# Changing a nanobody against a DUF2624 domain-containing protein

The target is a DUF2624 domain-containing protein from Bacillaceae.

Target sequence: MKIVQQIVNKKVNNITPKELLKYSKQYNIPITDQQAHTLVSVIRQQPVNIYNLEERRNLIKQIAQVTDRETARRVNELFQQLM

Starting nanobody binder, numbered sequentially like the target: QVQLVESGGGLVQAGGSLRLSCAASGRTSSIFLVGWFRQAPGKEREIVGAIIISLGATYYADSVRGRVTISRDYAQNTVYLQMNSLKPEDTAVYYCAATNKTNANAVSGAEDFEYWGQGTQVTVSS

Structure prediction before any mutation:
């Protein structure tokens, strides 16, 4: 059992727009309220295991599409710090 | 260089509630993950749950799911374990533990935690 993996995947897959906006401010990765709601909708449609490379890459691509490449790159850096 | 002290244990009747505290001192800013463990007589130490301090995100073992909540108080450097609907099988010494490790593959059980409290006894009578 991987304790940290279970915690992180659960948080990502159950994240709310309010929580996502909170983390965006905490890590200085600004996103709009509309972007937060869109990203949450994307995640709810297909839950992700961010420790699976293909699934993580797909999520990062979707983040880039909803926001921009720089935001997606910075989110990917945060995920890498958990690995 | 991190010290952990549990408190709040005691005797409680089945169906009751109890709140355990884990007070941290020393270099607490480096703590990444705090876990609650328990050990009943003759059994191996088992995880009850854990919290990633910076995220407030939690994990709970299946045996206690729905009956426990872990929370944190940054100002007091304290992590809490709220236990509800207690059963005699919850009788154990409860330990808090902490680690600075952030590598997700390196934290799988008790052996991966560097700092441990002395433990606090919880006894649930029927």
């Amino acid at each position: 059992m991987k304790i940290v993996q279970q915690i992180v995947n659960k948080k990502v897959n159950n994240i709310t727009p309010k929580e996502l906006l909170k983390y965006s401010k905490q890590y200085n990765i600004p996103i709009t309220d509309q972007q937060a709601h869109t990203l949450v909708s994307v995640i709810r449609q297909q839950p992700v295991n961010i420790y699976n490379l293909e699934e993580r890459r797909n999520l990062i691509k979707q983040i880039a599409q909803v926001t921009d490449r720089e935001t997606a790159r910075r989110v990917n850096e945060l995920f890498q710090q958990l690995m | 260089q991190v010290q952990l002290v549990e408190s709040g244990g005691g005797l409680v009747q089945a169906g009751g509630s109890l709140r355990l505290s884990c007070a941290a001192s020393g270099r607490t800013s480096s703590i990444f993950l705090v876990g609650w463990f328990r050990q009943a007589p003759g059994k191996e130490r088992e995880i009850v749950g854990a919290i990633i301090i910076s995220l407030g995100a939690t994990y709970y073992a299946d045996s206690v799911r729905g009956r426990v909540t872990i929370s944190r108080d940054y100002a007091q450097n304290t992590v809490y374990l709220q236990m509800n609907s207690l059963k005699p099988e919850d009788t154990a010494v409860y330990y808090c533990a902490a680690t600075n490790k952030t590598n997700a593959n390196a934290v799988s059980g008790a052996e991966d935690f560097e700092y441990w409290g002395q433990g606090t006894q919880v006894t649930v009578s029927s």

All structures and binding changes described here are computational predictions, not experimental observations.

## Design 1: Y59->D and N105->L

Q: The binder's Y59, in CDR2, lies against target M1, I3, Q6 and I7. Its N105, in CDR3, hydrogen-bonds to target K2 and Q5. My budget covers only designs predicted to bind better. Does Y59->D with N105->L qualify?

A: It doesn't; predicted binding goes down, and the starting design remains the running best. The binder cannot be placed reliably. Losing a ring and a polar side chain together may be too costly, but neither change can be blamed individually.

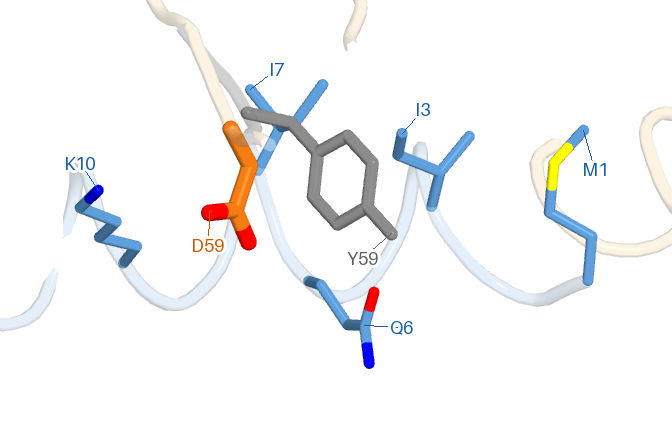
Y59->D near target M1, I3, Q6, I7 and K10, with the old side chain gray, the new one orange and target residues blue. Throughout, dashed lines are the polar contacts of just the one model drawn; the text counts only contacts that most of the models share.

## Design 2: A104->Y

Q: A104, in the binder's CDR3, rests against target V4 and Y51. Should A104->Y be avoided?

A: Yes, predicted binding drops. No dependable complex emerges, perhaps because tyrosine crowds a space that fits a methyl group.

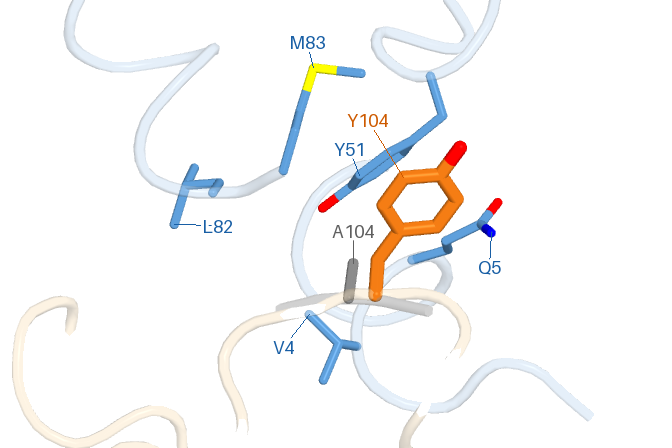
A104->Y near target V4, Q5, Y51, L82 and M83.

## Design 3: I52->D, Y59->F and N105->V

Q: The binder's I52, in CDR2, touches target I7. Y59 covers target M1, I3, Q6 and I7, and N105 bonds to target K2 and Q5. Would ordering I52->D, Y59->F and N105->V give me a better binder than I have now?

A: No, a far worse one is predicted, with an uncertain placement. Putting aspartate's charge against a hydrophobic isoleucine is a plausible cause, though the other changes may contribute.

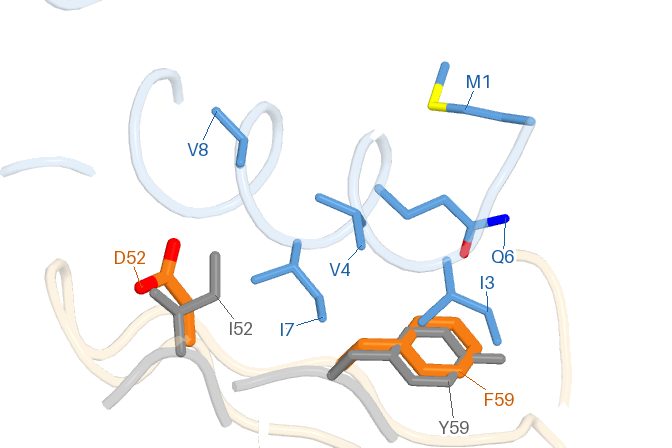
Y59->F and I52->D near target I3, V4, Q6 and I7.

## Design 4: A57->M, T58->L and S108->I

Q: In CDR2, A57 sits against target K11 and T58 grazes target I7. In CDR3, S108 brushes target M1, K2 and I3. Do A57->M, T58->L and S108->I earn a place in my budget?

A: They don't; predicted binding falls sharply, and the binder's position is unresolved. All three add hydrophobic bulk, so crowding is possible, but its source is unclear.

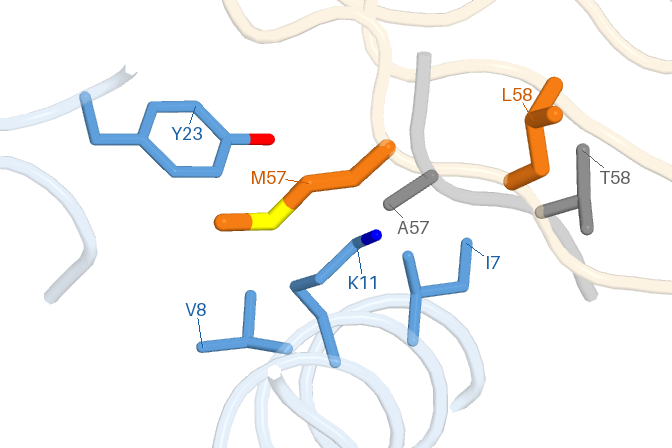
A57->M and T58->L near target I7, V8, K11 and Y23.

## Design 5: V107->I

Q: V107, in CDR3, touches target V4 and makes a backbone-to-backbone hydrogen bond with target I3. Should V107->I be avoided?

A: Not necessarily; it is predicted to be about neutral, and the running best stays. I107 still touches target V4 but loses the backbone bond. The extra carbon appears to bring no net benefit.

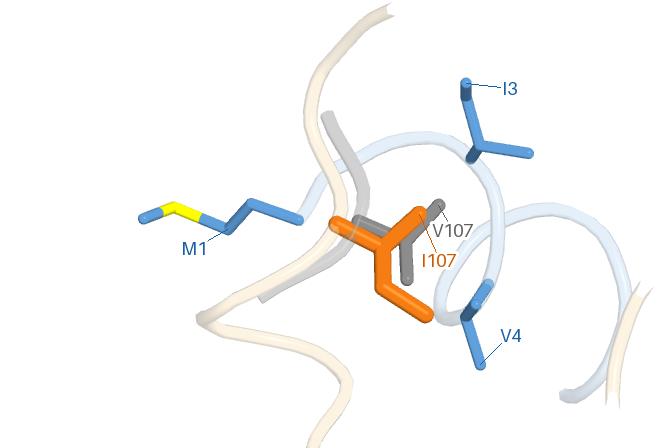
V107->I near target M1, I3 and V4.

## Design 6: A57->V

Q: The binder's A57 meets target K11. Would ordering A57->V alone give me a better binder?

A: No, the prediction is a far worse binder with no reliable fit. Since valine adds only two methyl groups, this position probably has very little spare room.

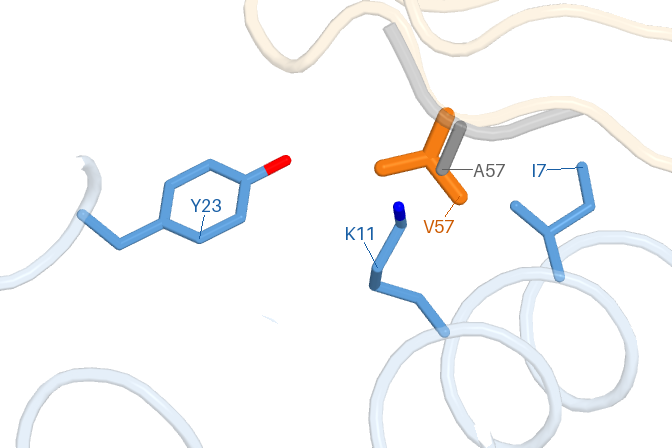
A57->V near target I7, K11 and Y23.

## Design 7: F32->H and N105->G

Q: F32, in CDR1, lies against target V4 and L82, while N105 bonds to target K2 and Q5. If I pay only for predicted gains, does F32->H with N105->G qualify?

A: It doesn't; predicted binding goes down, and the arrangement is uncertain. Histidine brings polarity to a hydrophobic patch, and glycine removes a side chain and may loosen CDR3. Either could be responsible.

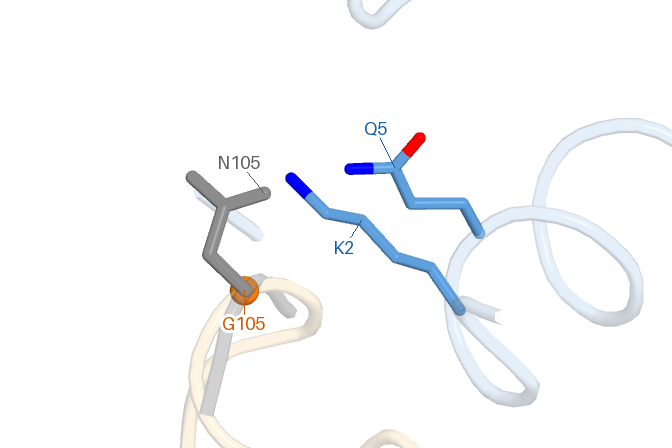
N105->G near target K2 and Q5.

## Design 8: L33->G and Y59->L

Q: L33, in CDR1, lightly touches target V4 and I7, and Y59 spans target M1, I3, Q6 and I7. Should L33->G with Y59->L be avoided?

A: Yes, predicted binding drops steeply, leaving no trustworthy placement. Both side chains shrink, which may leave gaps along the target's first helix.

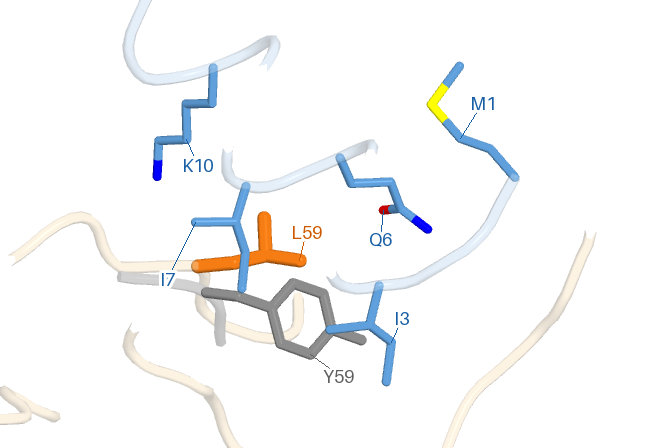
Y59->L near target M1, I3, Q6, I7 and K10.

## Design 9: L33->F and Y59->S

Q: Again L33 skims target V4 and I7, and Y59 covers target M1, I3, Q6 and I7. Would ordering L33->F with Y59->S give me a better binder?

A: No, a far worse one is expected, and its position is unclear. Phenylalanine may fit poorly at 33, or serine may supply too little contact at 59; the pair cannot tell us which.

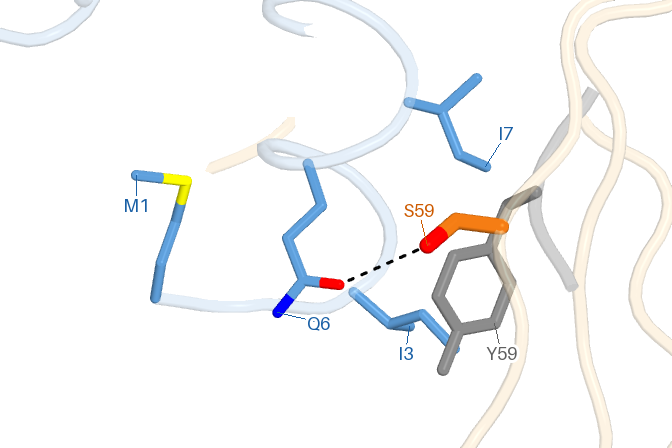
Y59->S near target M1, I3, Q6 and I7.

## Design 10: L33->I

Q: The binder's L33 makes only glancing contact with target V4 and I7. Does L33->I alone merit my budget?

A: It doesn't; predicted binding goes down, with no dependable complex. Such light contacts do not explain the loss. Isoleucine branches closer to the backbone than leucine, so shape may matter here.

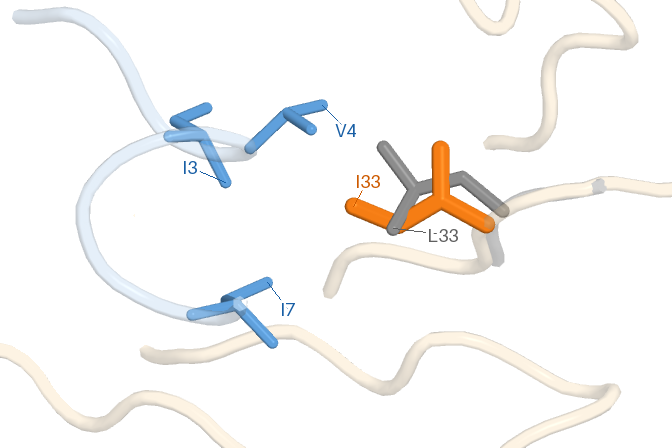
L33->I near target I3, V4 and I7.

## Design 11: N105->L, A106->D and S108->T

Q: In CDR3, N105 bonds to target K2 and Q5, A106 has no consistent target contact, and S108 brushes target M1, K2 and I3. Should the combination N105->L, A106->D and S108->T be avoided?

A: No, it greatly boosts predicted binding and becomes the running best, carrying all three changes forward. L105 settles against target L82 and M83, D106 forms a salt bridge with target K2, and T108 leans on target M1 and K2. The binder's K101 also gains a hydrogen bond to the backbone of target Q81. Meanwhile, A104 leaves target V4 and Y51, and Y59 leaves target M1.

The loop now seems to grip both ends of the target chain, matching hydrophobic surface at one and charge at the other. The credit belongs to the set.

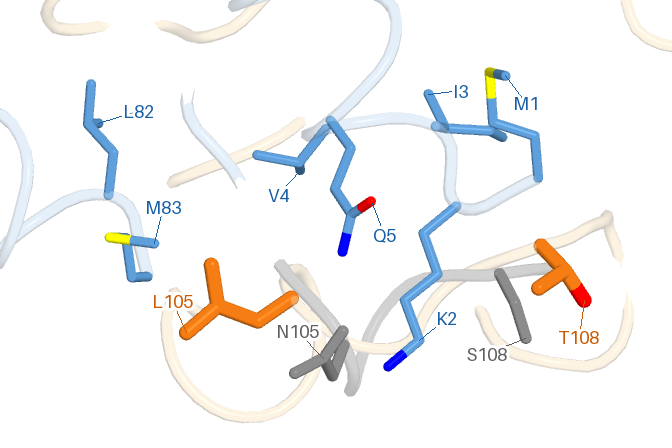
N105->L and S108->T near target M1, K2, Q5, L82 and M83.

## Design 12: S54->K and L105->E

Q: S54, in CDR2, hydrogen-bonds through its backbone to target Q26, and L105 rests on target L82 and M83. Would ordering S54->K with L105->E improve on the running best?

A: No, a far worse binder is predicted. Neither new residue holds a lasting target contact, and K101 loses its bond to target Q81. Gains by the binder's I47 on target I3, and Y59 on target M1 and I3, do not compensate. Glutamate probably suits the hydrophobic patch poorly, although K54 may share the blame.

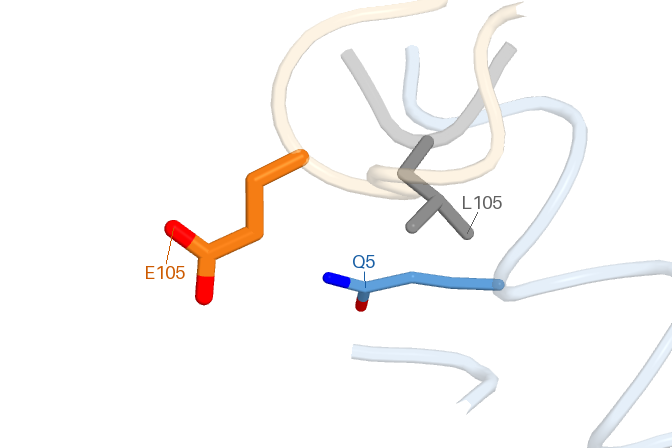
L105->E near target Q5, with the old binder laid onto the new pose.

## Design 13: S54->P

Q: The binder's S54 reaches target Q26 with a backbone hydrogen bond. With money only for predicted improvements, does S54->P qualify?

A: It doesn't; predicted binding is essentially flat, so S54 stays. P54 keeps the backbone bond, suggesting that loop shape matters more here than serine's hydroxyl.

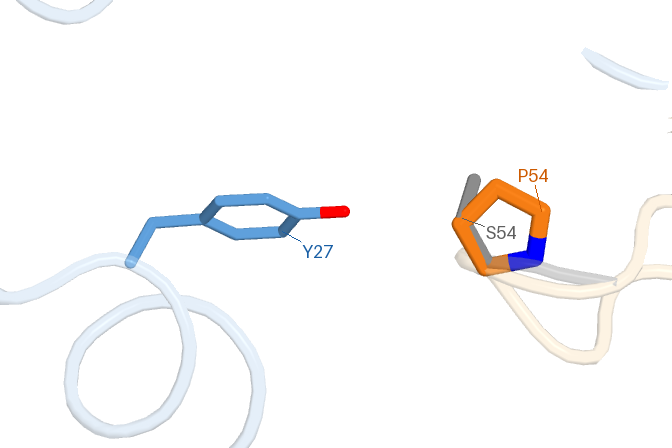
S54->P near target Y27.

## Design 14: L55->W

Q: L55, in CDR2, nestles against target Y23, Y27 and L82, and its backbone hydrogen-bonds to target Y23. Should L55->W be avoided?

A: Yes, predicted binding drops heavily, and the binder cannot be positioned with confidence. Tryptophan's rigid double ring is probably too large for the space leucine fills.

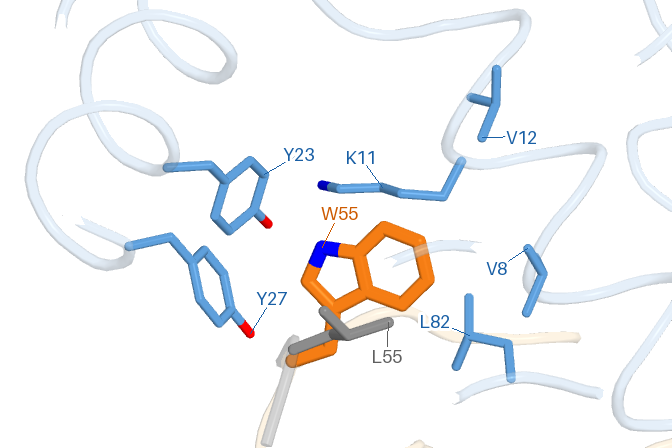
L55->W near target V8, K11, V12, Y23, Y27 and L82.

## Design 15: V107->A

Q: In the running best, V107 touches target I3 and shares a backbone-to-backbone hydrogen bond with it. Would ordering V107->A give me a better binder?

A: Yes, a better binder is predicted, and it becomes the running best. A107 gives up the side-chain contact but keeps the bond. The binder's L33 and framework I47 now reach target I3, and I52 reaches target V4. A smaller residue may let the helix settle closer, which also fits the lack of gain from isoleucine earlier.

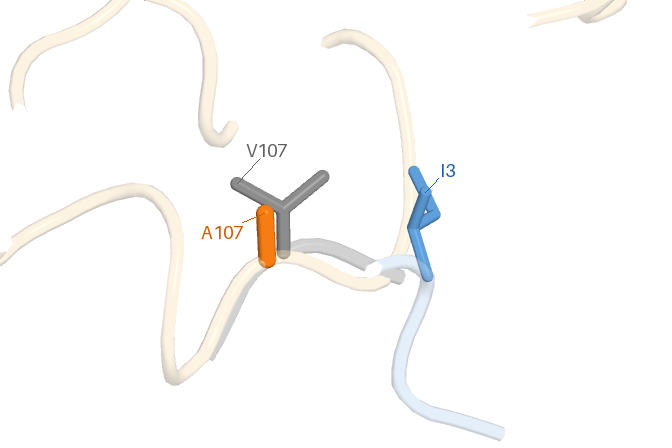
V107->A near target I3.

## Design 16: F32->M and Y59->D

Q: F32 now only grazes target V4 and L82, while Y59 lies against target Q6 and I7. Does F32->M with Y59->D qualify for my budget?

A: It qualifies; predicted binding goes up, and both changes enter the running best. M32 fits against target V4. D59 hydrogen-bonds to target Q6, and both touches target K10 and forms a salt bridge with it. L105 gains contact with target M83, while I47 loses target I3.

Flexible methionine and a complementary charge may both help. Y59->D also appears in design 1, which fares worse, so its value may depend on the surrounding residues.

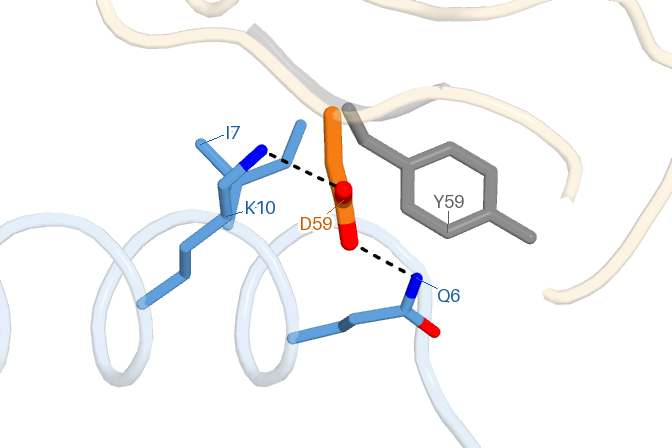
Y59->D near target Q6, I7 and K10.

## Design 17: A57->R

Q: The binder's A57 still sits against target K11. Should A57->R be avoided?

A: Yes, predicted binding plunges, with no reliable placement. Arginine brings positive charge toward a lysine, but uncharged valine also does badly here, so bulk is the simpler shared explanation.

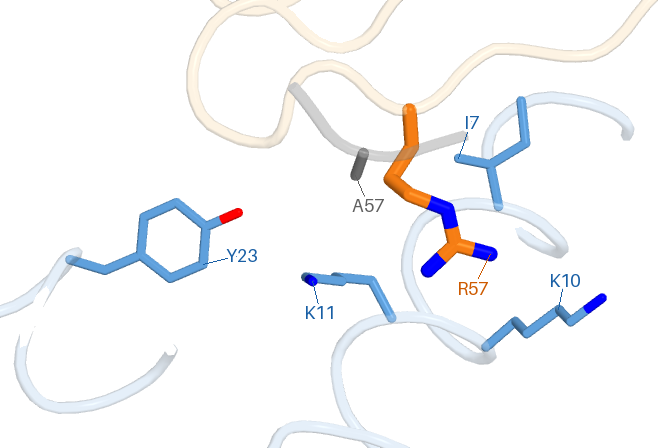
A57->R near target I7, K10, K11 and Y23.

## Design 18: M32->F, D59->Y and E111->R

Q: M32 touches target V4, D59 bonds to target Q6 and K10, and E111, in CDR3, has no persistent target contact. Would ordering M32->F, D59->Y and E111->R give me a better binder?

A: No, a far worse one is predicted, and the running best stays. F32 touches target V4 and L82, and Y59 touches target I3 and I7, but the bonds to Q6 and K10 disappear. The binder's L33 loses target I3 and V4, and I52 loses target V4.

Undoing design 16 probably explains part of the drop. R111 has no steady contact either, but reversing a charge near a lysine-rich surface could add to the loss.

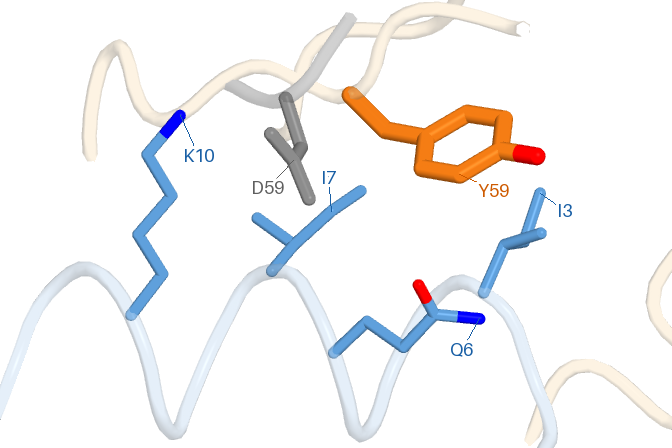
D59->Y near target I3, Q6, I7 and K10.

## What the predictions favor

The overall best is design 16, which carries F32->M, Y59->D, N105->L, A106->D, V107->A and S108->T. It is predicted to bind far better than the starting design, and its modelled interface is confident.

Final sequence: QVQLVESGGGLVQAGGSLRLSCAASGRTSSIMLVGWFRQAPGKEREIVGAIIISLGATDYADSVRGRVTISRDYAQNTVYLQMNSLKPEDTAVYYCAATNKTNALDATGAEDFEYWGQGTQVTVSS

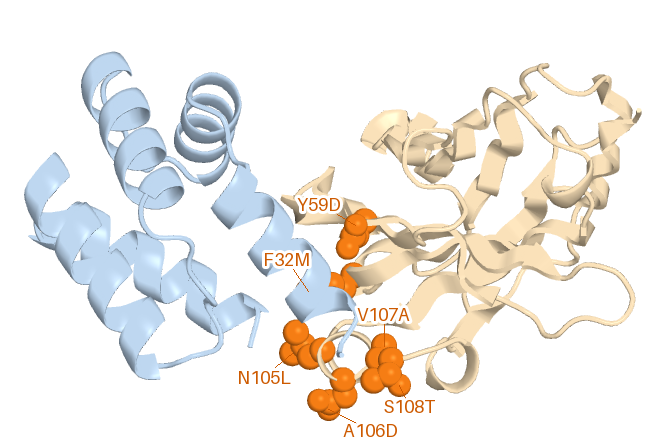
The whole final complex, with the target pale blue, the binder pale orange and side chains that differ from the start as orange spheres.

The predictions favor hydrophobic side chains of the right shape. The binder's M32, L33, I52 and F113 cover target I3, V4 and I7. L55 fits among target Y23, Y27 and L82, while L105 covers target L82 and M83.

Around that core, they favor acidic partners for target lysines: D106 for K2, which T108 also touches, and D59 for K10, with a further bond to Q6. These aspartates arrive alongside other changes, so their individual worth is uncertain. The binder's framework R65 remains near target K10, a possible source of repulsion.

Hydrogen bonds involving backbone atoms link binder S54, L55, K101 and A107 to target Q26, Y23, Q81 and I3, respectively. Alanine is favored at binder positions 57 and 107, and proline is tolerated at 54.

The predictions most clearly disfavor anything larger than alanine at 57, tryptophan at 55, isoleucine at 33 and, in the starting design, tyrosine at 104. With less certainty, they also argue against charges at 52 or 105, where the binder faces hydrophobic parts of the target.